# Editing a minibinder against rebeccamycin O-methyltransferase

The target was rebeccamycin O-methyltransferase from Flavobacteriales, possibly a single domain of it.

Target sequence: MEQKDLKILAQNLANPQGEKGIQIGEMMNETNIGMTLESIKTLLIEDDEHILEIGHGNAAHVKSLLTLAQNLKYTGIDISETMHLEAKRLNETFKDQAEFVLYEGKKLPFEDKTFDKIFTVNTVYFWEDPVEYLNEIYRVLKKNGTFVLTFGQRDFMETLPFTQFDFTLYNSDEMEETVSKSLFKRMKISEKEEEIKSKTGDELIKRNYTVLTIKK

Starting binder: SKAREKLMKLAEEAVKSGDYDEFLKEVRKYFSDSQAKLLEKKFKRNAKDGDSSFLLILIFFILSTFFR

The two are predicted to dock like this:
Amino acid sequence: MEQKDLKILAQNLANPQGEKGIQIGEMMNETNIGMTLESIKTLLIEDDEHILEIGHGNAAHVKSLLTLAQNLKYTGIDISETMHLEAKRLNETFKDQAEFVLYEGKKLPFEDKTFDKIFTVNTVYFWEDPVEYLNEIYRVLKKNGTFVLTFGQRDFMETLPFTQFDFTLYNSDEMEETVSKSLFKRMKISEKEEEIKSKTGDELIKRNYTVLTIKK
Amino acid sequence: SKAREKLMKLAEEAVKSGDYDEFLKEVRKYFSDSQAKLLEKKFKRNAKDGDSSFLLILIFFILSTFFR
Repeated sequence: MEQKDLKILAQNLANPQGEKGIQIGEMMNETNIGMTLESIKTLLIEDDEHILEIGHGNAAHVKSLLTLAQNLKYTGIDISETMHLEAKRLNETFKDQAEFVLYEGKKLPFEDKTFDKIFTVNTVYFWEDPVEYLNEIYRVLKKNGTFVLTFGQRDFMETLPFTQFDFTLYNSDEMEETVSKSLFKRMKISEKEEEIKSKTGDELIKRNYTVLTIKK
Repeated sequence: SKAREKLMKLAEEAVKSGDYDEFLKEVRKYFSDSQAKLLEKKFKRNAKDGDSSFLLILIFFILSTFFR
């Protein structure tokens, strides 16, 4: 695998573009679904809540999220025009409950205290100013709201050759320290291991990831 | 892992030759029938477009998520 190809992969993982970006978005959904479902489970979604997802990819998971409680409202936000358009296409029949917003990646274009629950999966590596971005999340989260931040641990992520290009990697303690510098003061660390097995039952991969539960 | 290295080598050979039989045979040892069909569909789509570099990128990403 050439270095230029690894860099292209890394760029499309951060910001999928064009027809190739659509295919990468489909692959990301397939590879991330375990972490996404664990994050959604951790949110403890209740009736009448408004949920924000940051970096939703193609949002193929959103229709399942909408079944978890009554009268849910979902907002997805992404920097990728390609993912924005794919998410809208895949969720057209749910447009009364699910909306998608394209943004530049720094300021959240929402009013203060809009969302009951916020989650993000595998986006933290690309945050330009993590503390400032966490403070934006704090701003749009309602009092007593929950933010779930889920990411692959450094020791696992650094074994993937493409993470050498424009990824910032964290272990749990480093992310906890980063969050403690923000306006958020309450958090719980949960370290998870996802085991993927082959058709023959042999273990193919173990993915170590962190689910950080953060309260306003 | 040795499995990931073998699969990647077979993928590179398949891209060069245009013959995916050996690669797909090895894939089916490890992946479920539904997973293998999905991978085969993506390979065929990208082979038709003639984008060998992108096909290898997709294969590498898949193998990285399923193998050590």

All structures here were modelled, and every binding outcome is a prediction drawn from them rather than a measurement.

## S32M

S32M was expected to make binding neither stronger nor weaker. The binder could not be placed reliably on the target with either serine or methionine in this loop, and the starting design remained the running best.

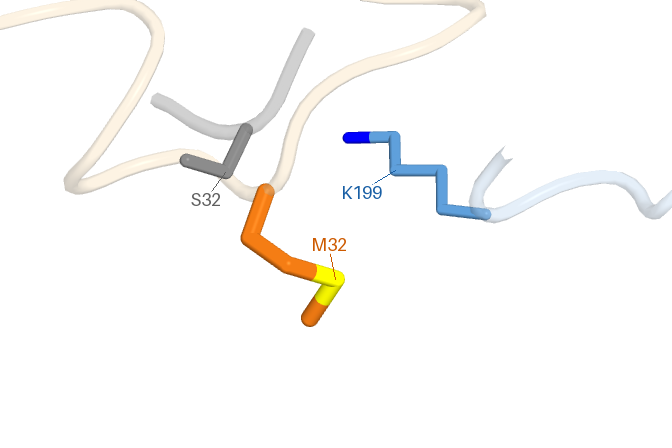
S32M near the target's Lys199, with the old side chain gray, the new one orange and target residues blue. The close-ups each come from a single predicted structure, whose polar contacts are dashed; the text goes by what most predictions agree on, which may be fewer bonds.

## R68S

The predicted effect of R68S was to strengthen binding. The binder now took a definite position, its terminal Ser68 grazing the target's strand residues Leu204 and Ile205. A small residue may have fitted there more easily than a long, charged one. This candidate became the running best.

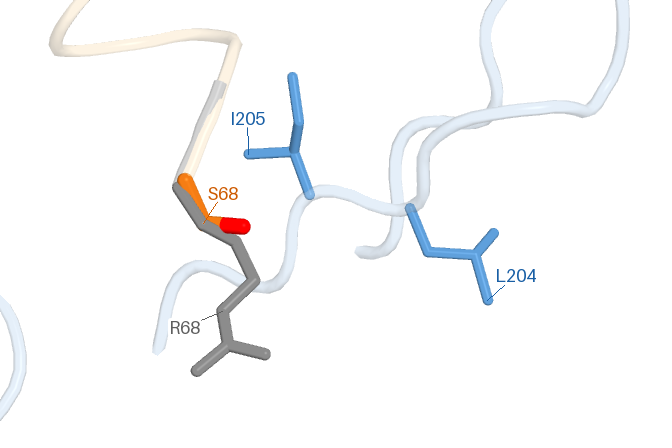
R68S beside the target's Leu204 and Ile205.

## Y30D

For Y30D, predicted binding was steady. In binder helix 2, tyrosine had rested against the target's Ser198, whereas aspartate made a backbone-to-backbone hydrogen bond with Lys199. Binder helix 3 gained salt bridges to the target's Glu26 and Glu30 but lost packing against Gln23 and Met27, perhaps an even trade. The edit was dropped.

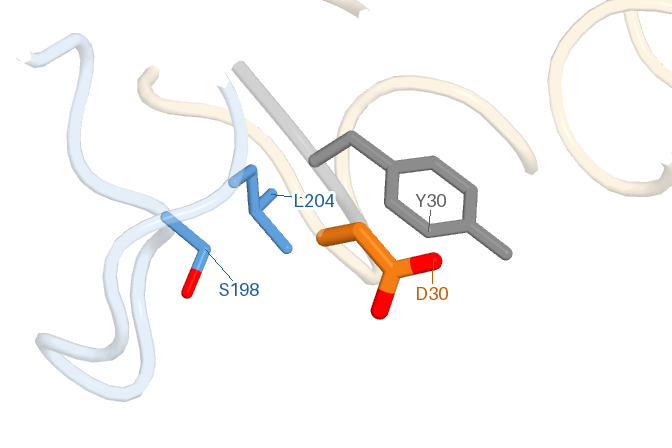
Y30D with the target's Ser198 and Leu204, the old binder laid onto the new pose.

## Y30F

There was reason to expect weaker binding from Y30F. Removing only the hydroxyl of the tyrosine that lay against the target's Ser198 left the binder's placement uncertain. Polarity may matter here, since aspartate was tolerated, but the contacts did not show why. Tyr30 stayed.

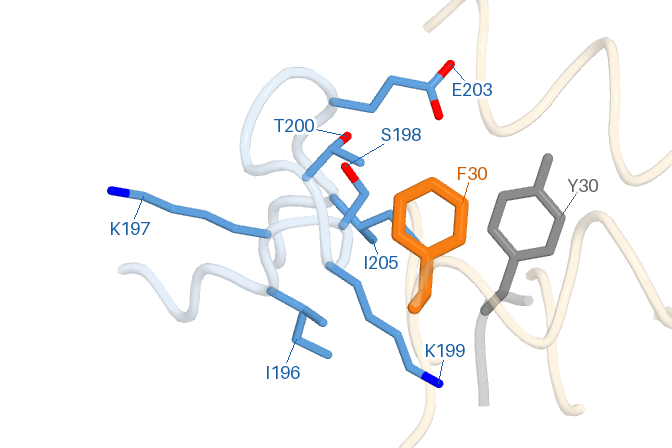
Y30F near target residues including Ser198, Lys199 and Glu203.

## K42F

K42F strengthened predicted binding greatly. In binder helix 3, lysine had lain against the target's Gln23, Glu26 and Met27, forming a salt bridge with Glu26. Phenylalanine covered the same residues, and its ring probably suited the nonpolar Met27 better. Meanwhile, the binder's Lys41 took over the salt bridge, and Leu58 met Met27 as other binder residues left it. The edit was carried forward.

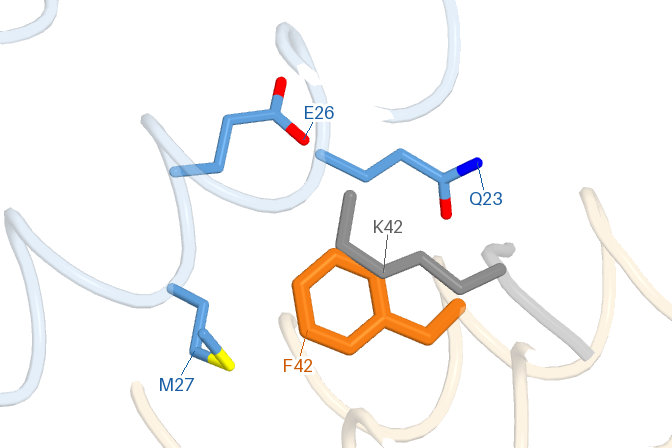
K42F against the target's Gln23, Glu26 and Met27.

## N46T

For N46T, predicted binding was lower. Asn46 in binder helix 3 had hydrogen-bonded to the target's Gln23, while the shorter threonine made no lasting contact. New polar contacts with the target's Lys199 and Thr200 apparently did not compensate, and Asn46 was retained.

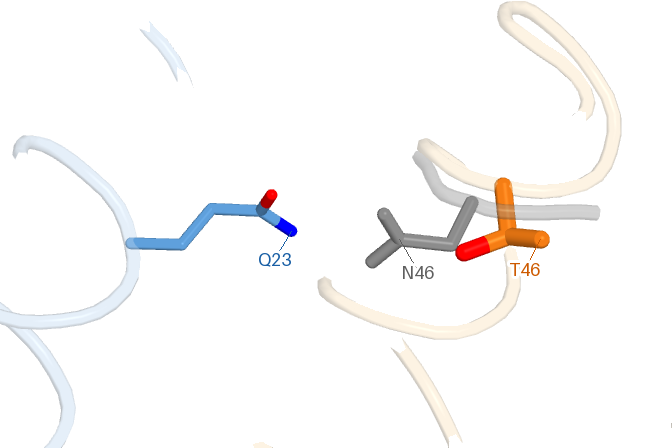
N46T beside the target's Gln23.

## K29R

K29R was expected to leave binding about as strong as in the running best. Both residues, in binder helix 2, hydrogen-bonded to the target's Lys199 through backbone atoms, which probably made the side chain secondary. The binder's Asp33 gained a salt bridge to Lys199, but the edit was not kept.

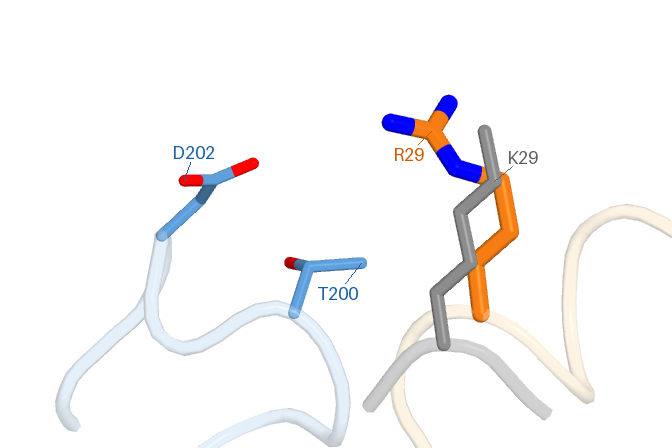
K29R near the target's Thr200 and Asp202.

## D33R

D33R left modelled binding essentially as it was. Aspartate in binder helix 3 had only brushed the target's Lys199, and arginine found no consistent partner. Tolerance of a charge reversal suggested that this position contributed little. The running best stood.

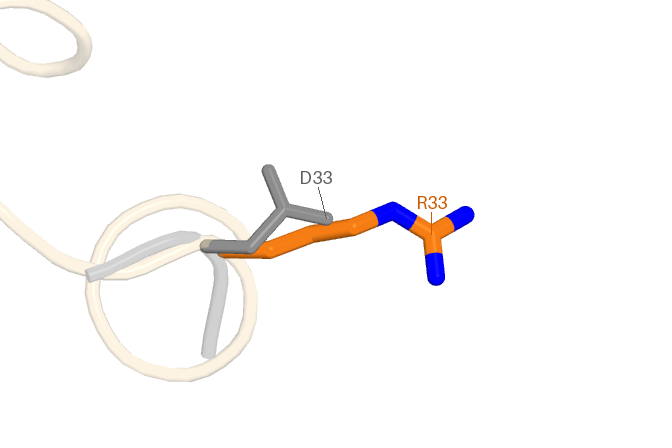
D33R, with no target residue close enough to be drawn.

## F31Y

For F31Y, computed binding fell. The binder's loop phenylalanine had made slight contact with the target's Lys199, whereas tyrosine settled against Ile196 and Leu204. A hydroxyl may have been unwelcome beside these nonpolar residues, and the binder's Phe67 also lost contact with the target's Glu203. The edit was discarded.

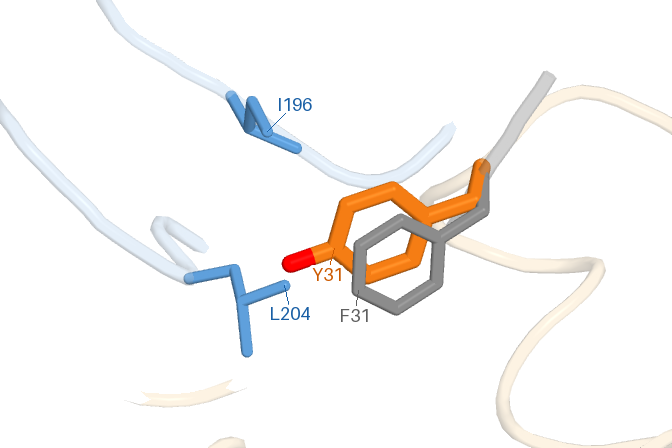
F31Y against the target's Ile196 and Leu204.

## K41Y/F54L

There was reason to expect much weaker binding from K41Y/F54L. Tyr41 hardly reached the target's Glu26, with which lysine had formed a salt bridge. In binder helix 4, Phe54 had spanned the target's Lys20, Gln23 and Ile24, but leucine retained only Lys20. Either loss could have mattered, and neither edit was kept.

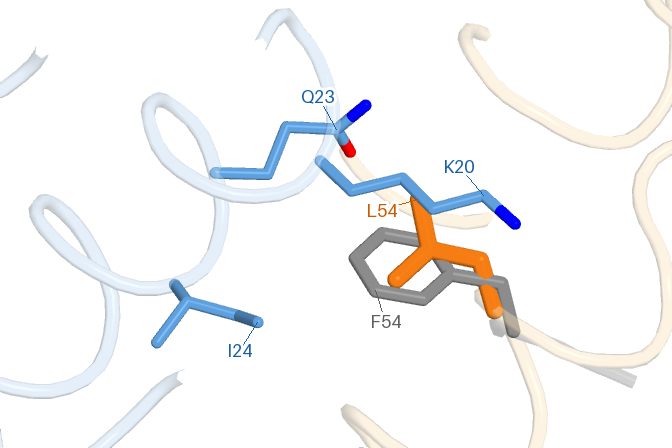
F54L with the target's Lys20, Gln23 and Ile24.

## T65D

The predicted effect of T65D was to weaken binding. Threonine in binder helix 4 had lightly touched the target's Thr31, Phe156, Leu160 and Arg207. Aspartate skimmed Phe156, Leu160 and Ile205 without forming a salt bridge to Arg207, so its charge probably sat poorly in these largely nonpolar surroundings. The edit was dropped.

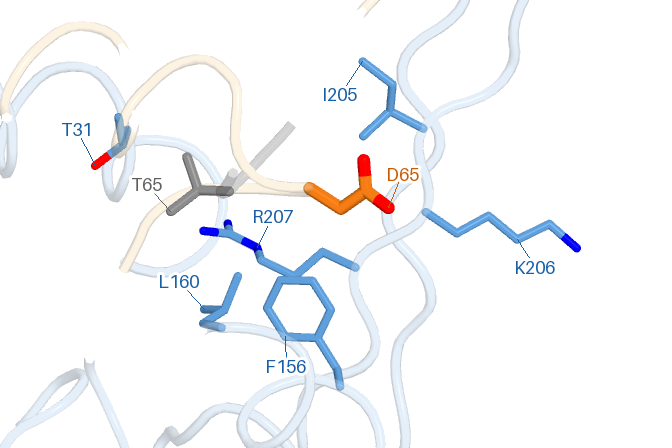
T65D near target residues including Phe156, Leu160 and Arg207.

## F61L

For F61L, predicted binding was lower. Phe61 in binder helix 4 had nestled among the target's Leu9, Leu13, Met27, Thr31 and Phe162. Leucine lost Leu13 and Thr31, suggesting that this hydrophobic site needed the reach of the larger ring. Phe61 stayed.

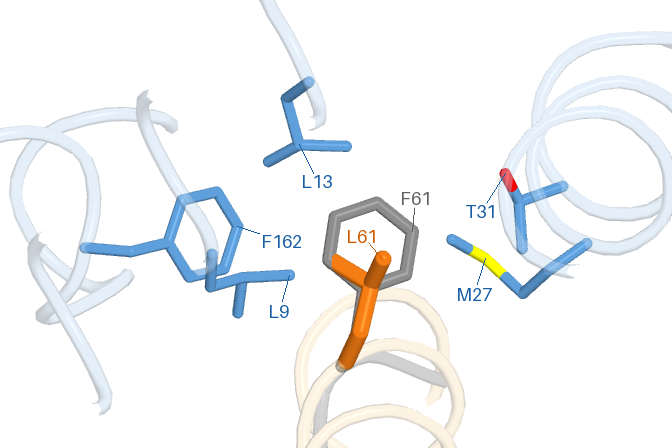
F61L among the target's Leu9, Leu13, Met27, Thr31 and Phe162.

## S53R/T65M

S53R/T65M was expected to make binding stronger. In binder helix 4, Ser53 had lacked a regular partner, whereas arginine formed salt bridges with the target's Glu2 and Asp5. Met65 pressed against the target's Thr31, Phe156, Leu160 and Arg207, which threonine had merely grazed. Both changes looked complementary, though their contributions could not be separated. This candidate became the running best.

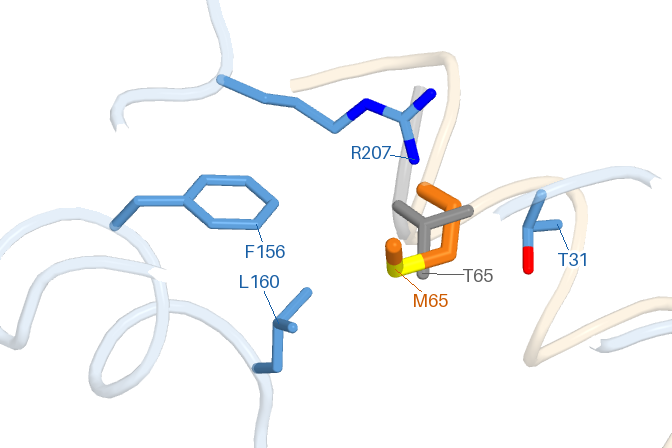
T65M against the target's Thr31, Phe156, Leu160 and Arg207.

## I57F/L58F

I57F/L58F weakened predicted binding sharply. In binder helix 4, position 57 kept the target's Asp5 but exchanged Leu9 for Met1, while position 58 kept Met27 but exchanged Gln23 for Ile24. The binder's Phe42 and Phe54 also lost contacts, so two adjacent rings may have crowded the interface. Neither edit was retained.

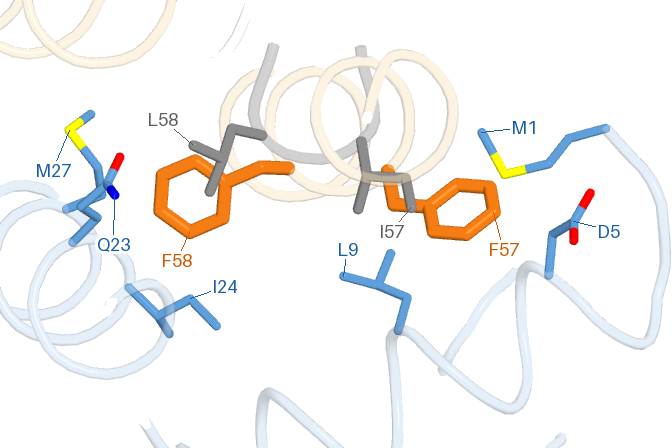
I57F/L58F with the target's Met1, Asp5, Leu9, Gln23, Ile24 and Met27.

## L56F

For L56F, modelled binding held steady. Both side chains at this position in binder helix 4 only brushed the target's Met1, so the ring apparently had little to cover. The running best was unchanged.

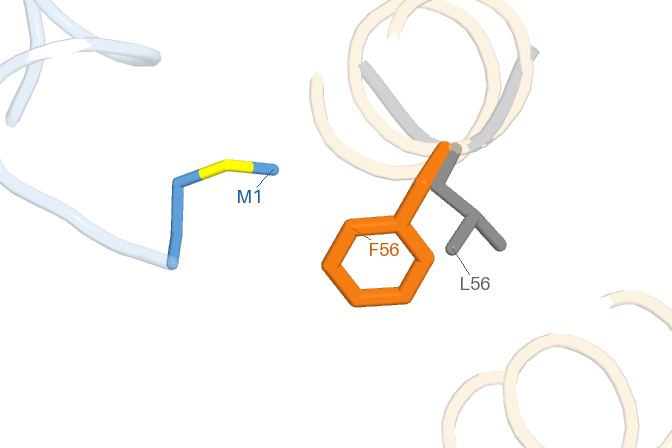
L56F near the target's Met1.

## I57F/M65F

There was reason to expect weaker binding from I57F/M65F. The binder's Phe57 kept the target's Leu9, lost Asp5 and reached Met1 and Ile24, while Phe65 met the same residues as methionine had. Rigid rings may have fitted less well, but the contacts did not settle the cause, and I57F was never tested alone. Both edits were dropped.

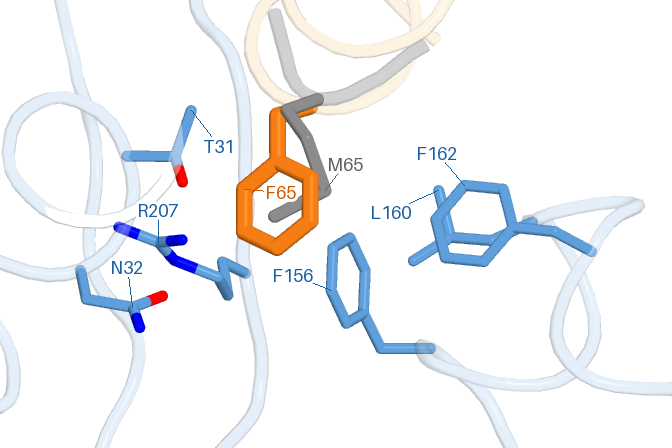
M65F among target residues including Thr31, Phe156, Leu160 and Arg207.

## Y30G/M65S

The predicted effect of Y30G/M65S was to weaken binding greatly. The binder's Gly30 preserved a backbone hydrogen bond to the target's Lys199 but lost tyrosine's contacts with Ser198 and Glu203, and glycine can also destabilize a helix. Ser65 retained only the target's Thr31, leaving Phe156, Leu160 and Arg207. Either edit could have been responsible, and neither was kept.

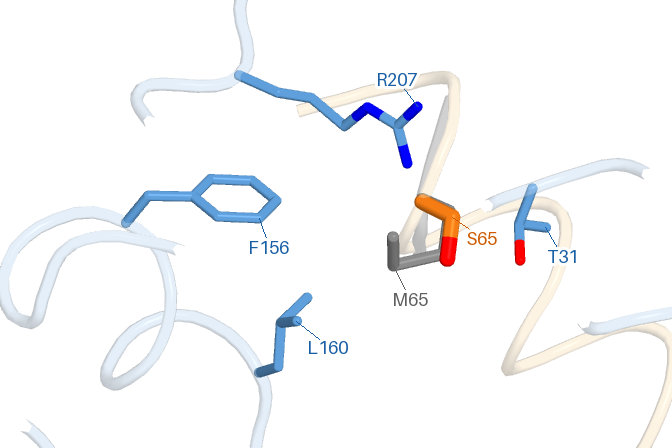
M65S with the target's Thr31, Phe156, Leu160 and Arg207.

## F66T

For F66T, predicted binding was higher. Phenylalanine in binder helix 4 had leaned on the target's Ile196, whereas threonine lightly touched Ile196, Leu204, Ile205 and Arg207. The smaller residue may have let the helix settle, since the binder's Ile57 reached the target's Ile8 and the backbone of Met65 hydrogen-bonded to Arg207. The edit was carried forward.

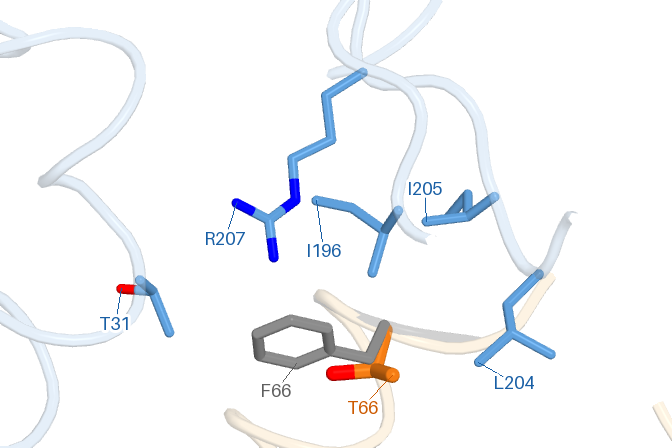
F66T near the target's Thr31, Ile196, Leu204, Ile205 and Arg207.

## The resulting design

The best design overall carried K42F/S53R/T65M/F66T/R68S. It was predicted to bind far better than the starting binder, and its interface was modelled with confidence.

Final binder: SKAREKLMKLAEEAVKSGDYDEFLKEVRKYFSDSQAKLLEKFFKRNAKDGDSRFLLILIFFILSMTFS

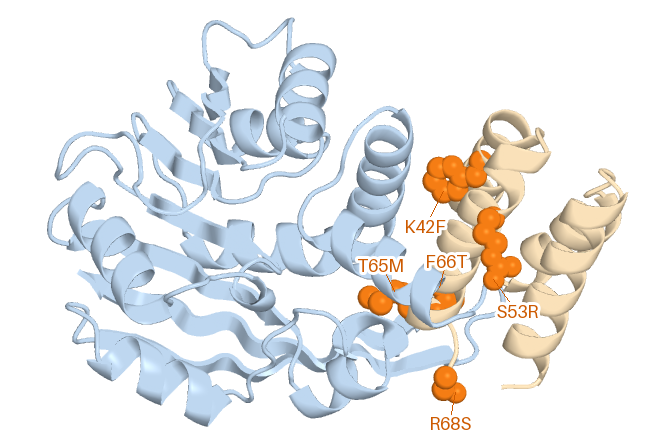
The whole final complex, with the target pale blue, the binder pale orange and side chains differing from the start as orange spheres.

## What this target wants

The predictions favor a hydrophobic core supplied by binder helices 3 and 4. Phe42 covers the target's Met27, and Phe61 fills the site lined by Leu9, Leu13 and Phe162. On the less direct evidence of paired edits, they also favor an aromatic ring at binder position 54, aliphatic residues at 57 and 58, and a flexible methionine at 65 against the target's Phe156 and Leu160.

Around this core, the models favor an amide at binder position 46 for the target's Gln23. The best design also pairs positive charges at binder positions 41 and 45 with the target's Glu26, and at 53 with Asp5, though none was tested alone. Small polar residues are preferred at 66 and 68, beside the target's Leu204 and Ile205, while positions 29, 33 and 56 appear tolerant.

The predictions argue against shrinking Phe61, shortening Asn46, placing a negative charge at 65, or swapping tyrosine and phenylalanine at 30 or 31. Shrinking Phe54 or Met65 and enlarging Ile57 or Leu58 also look unfavorable, although each was tried only alongside another edit.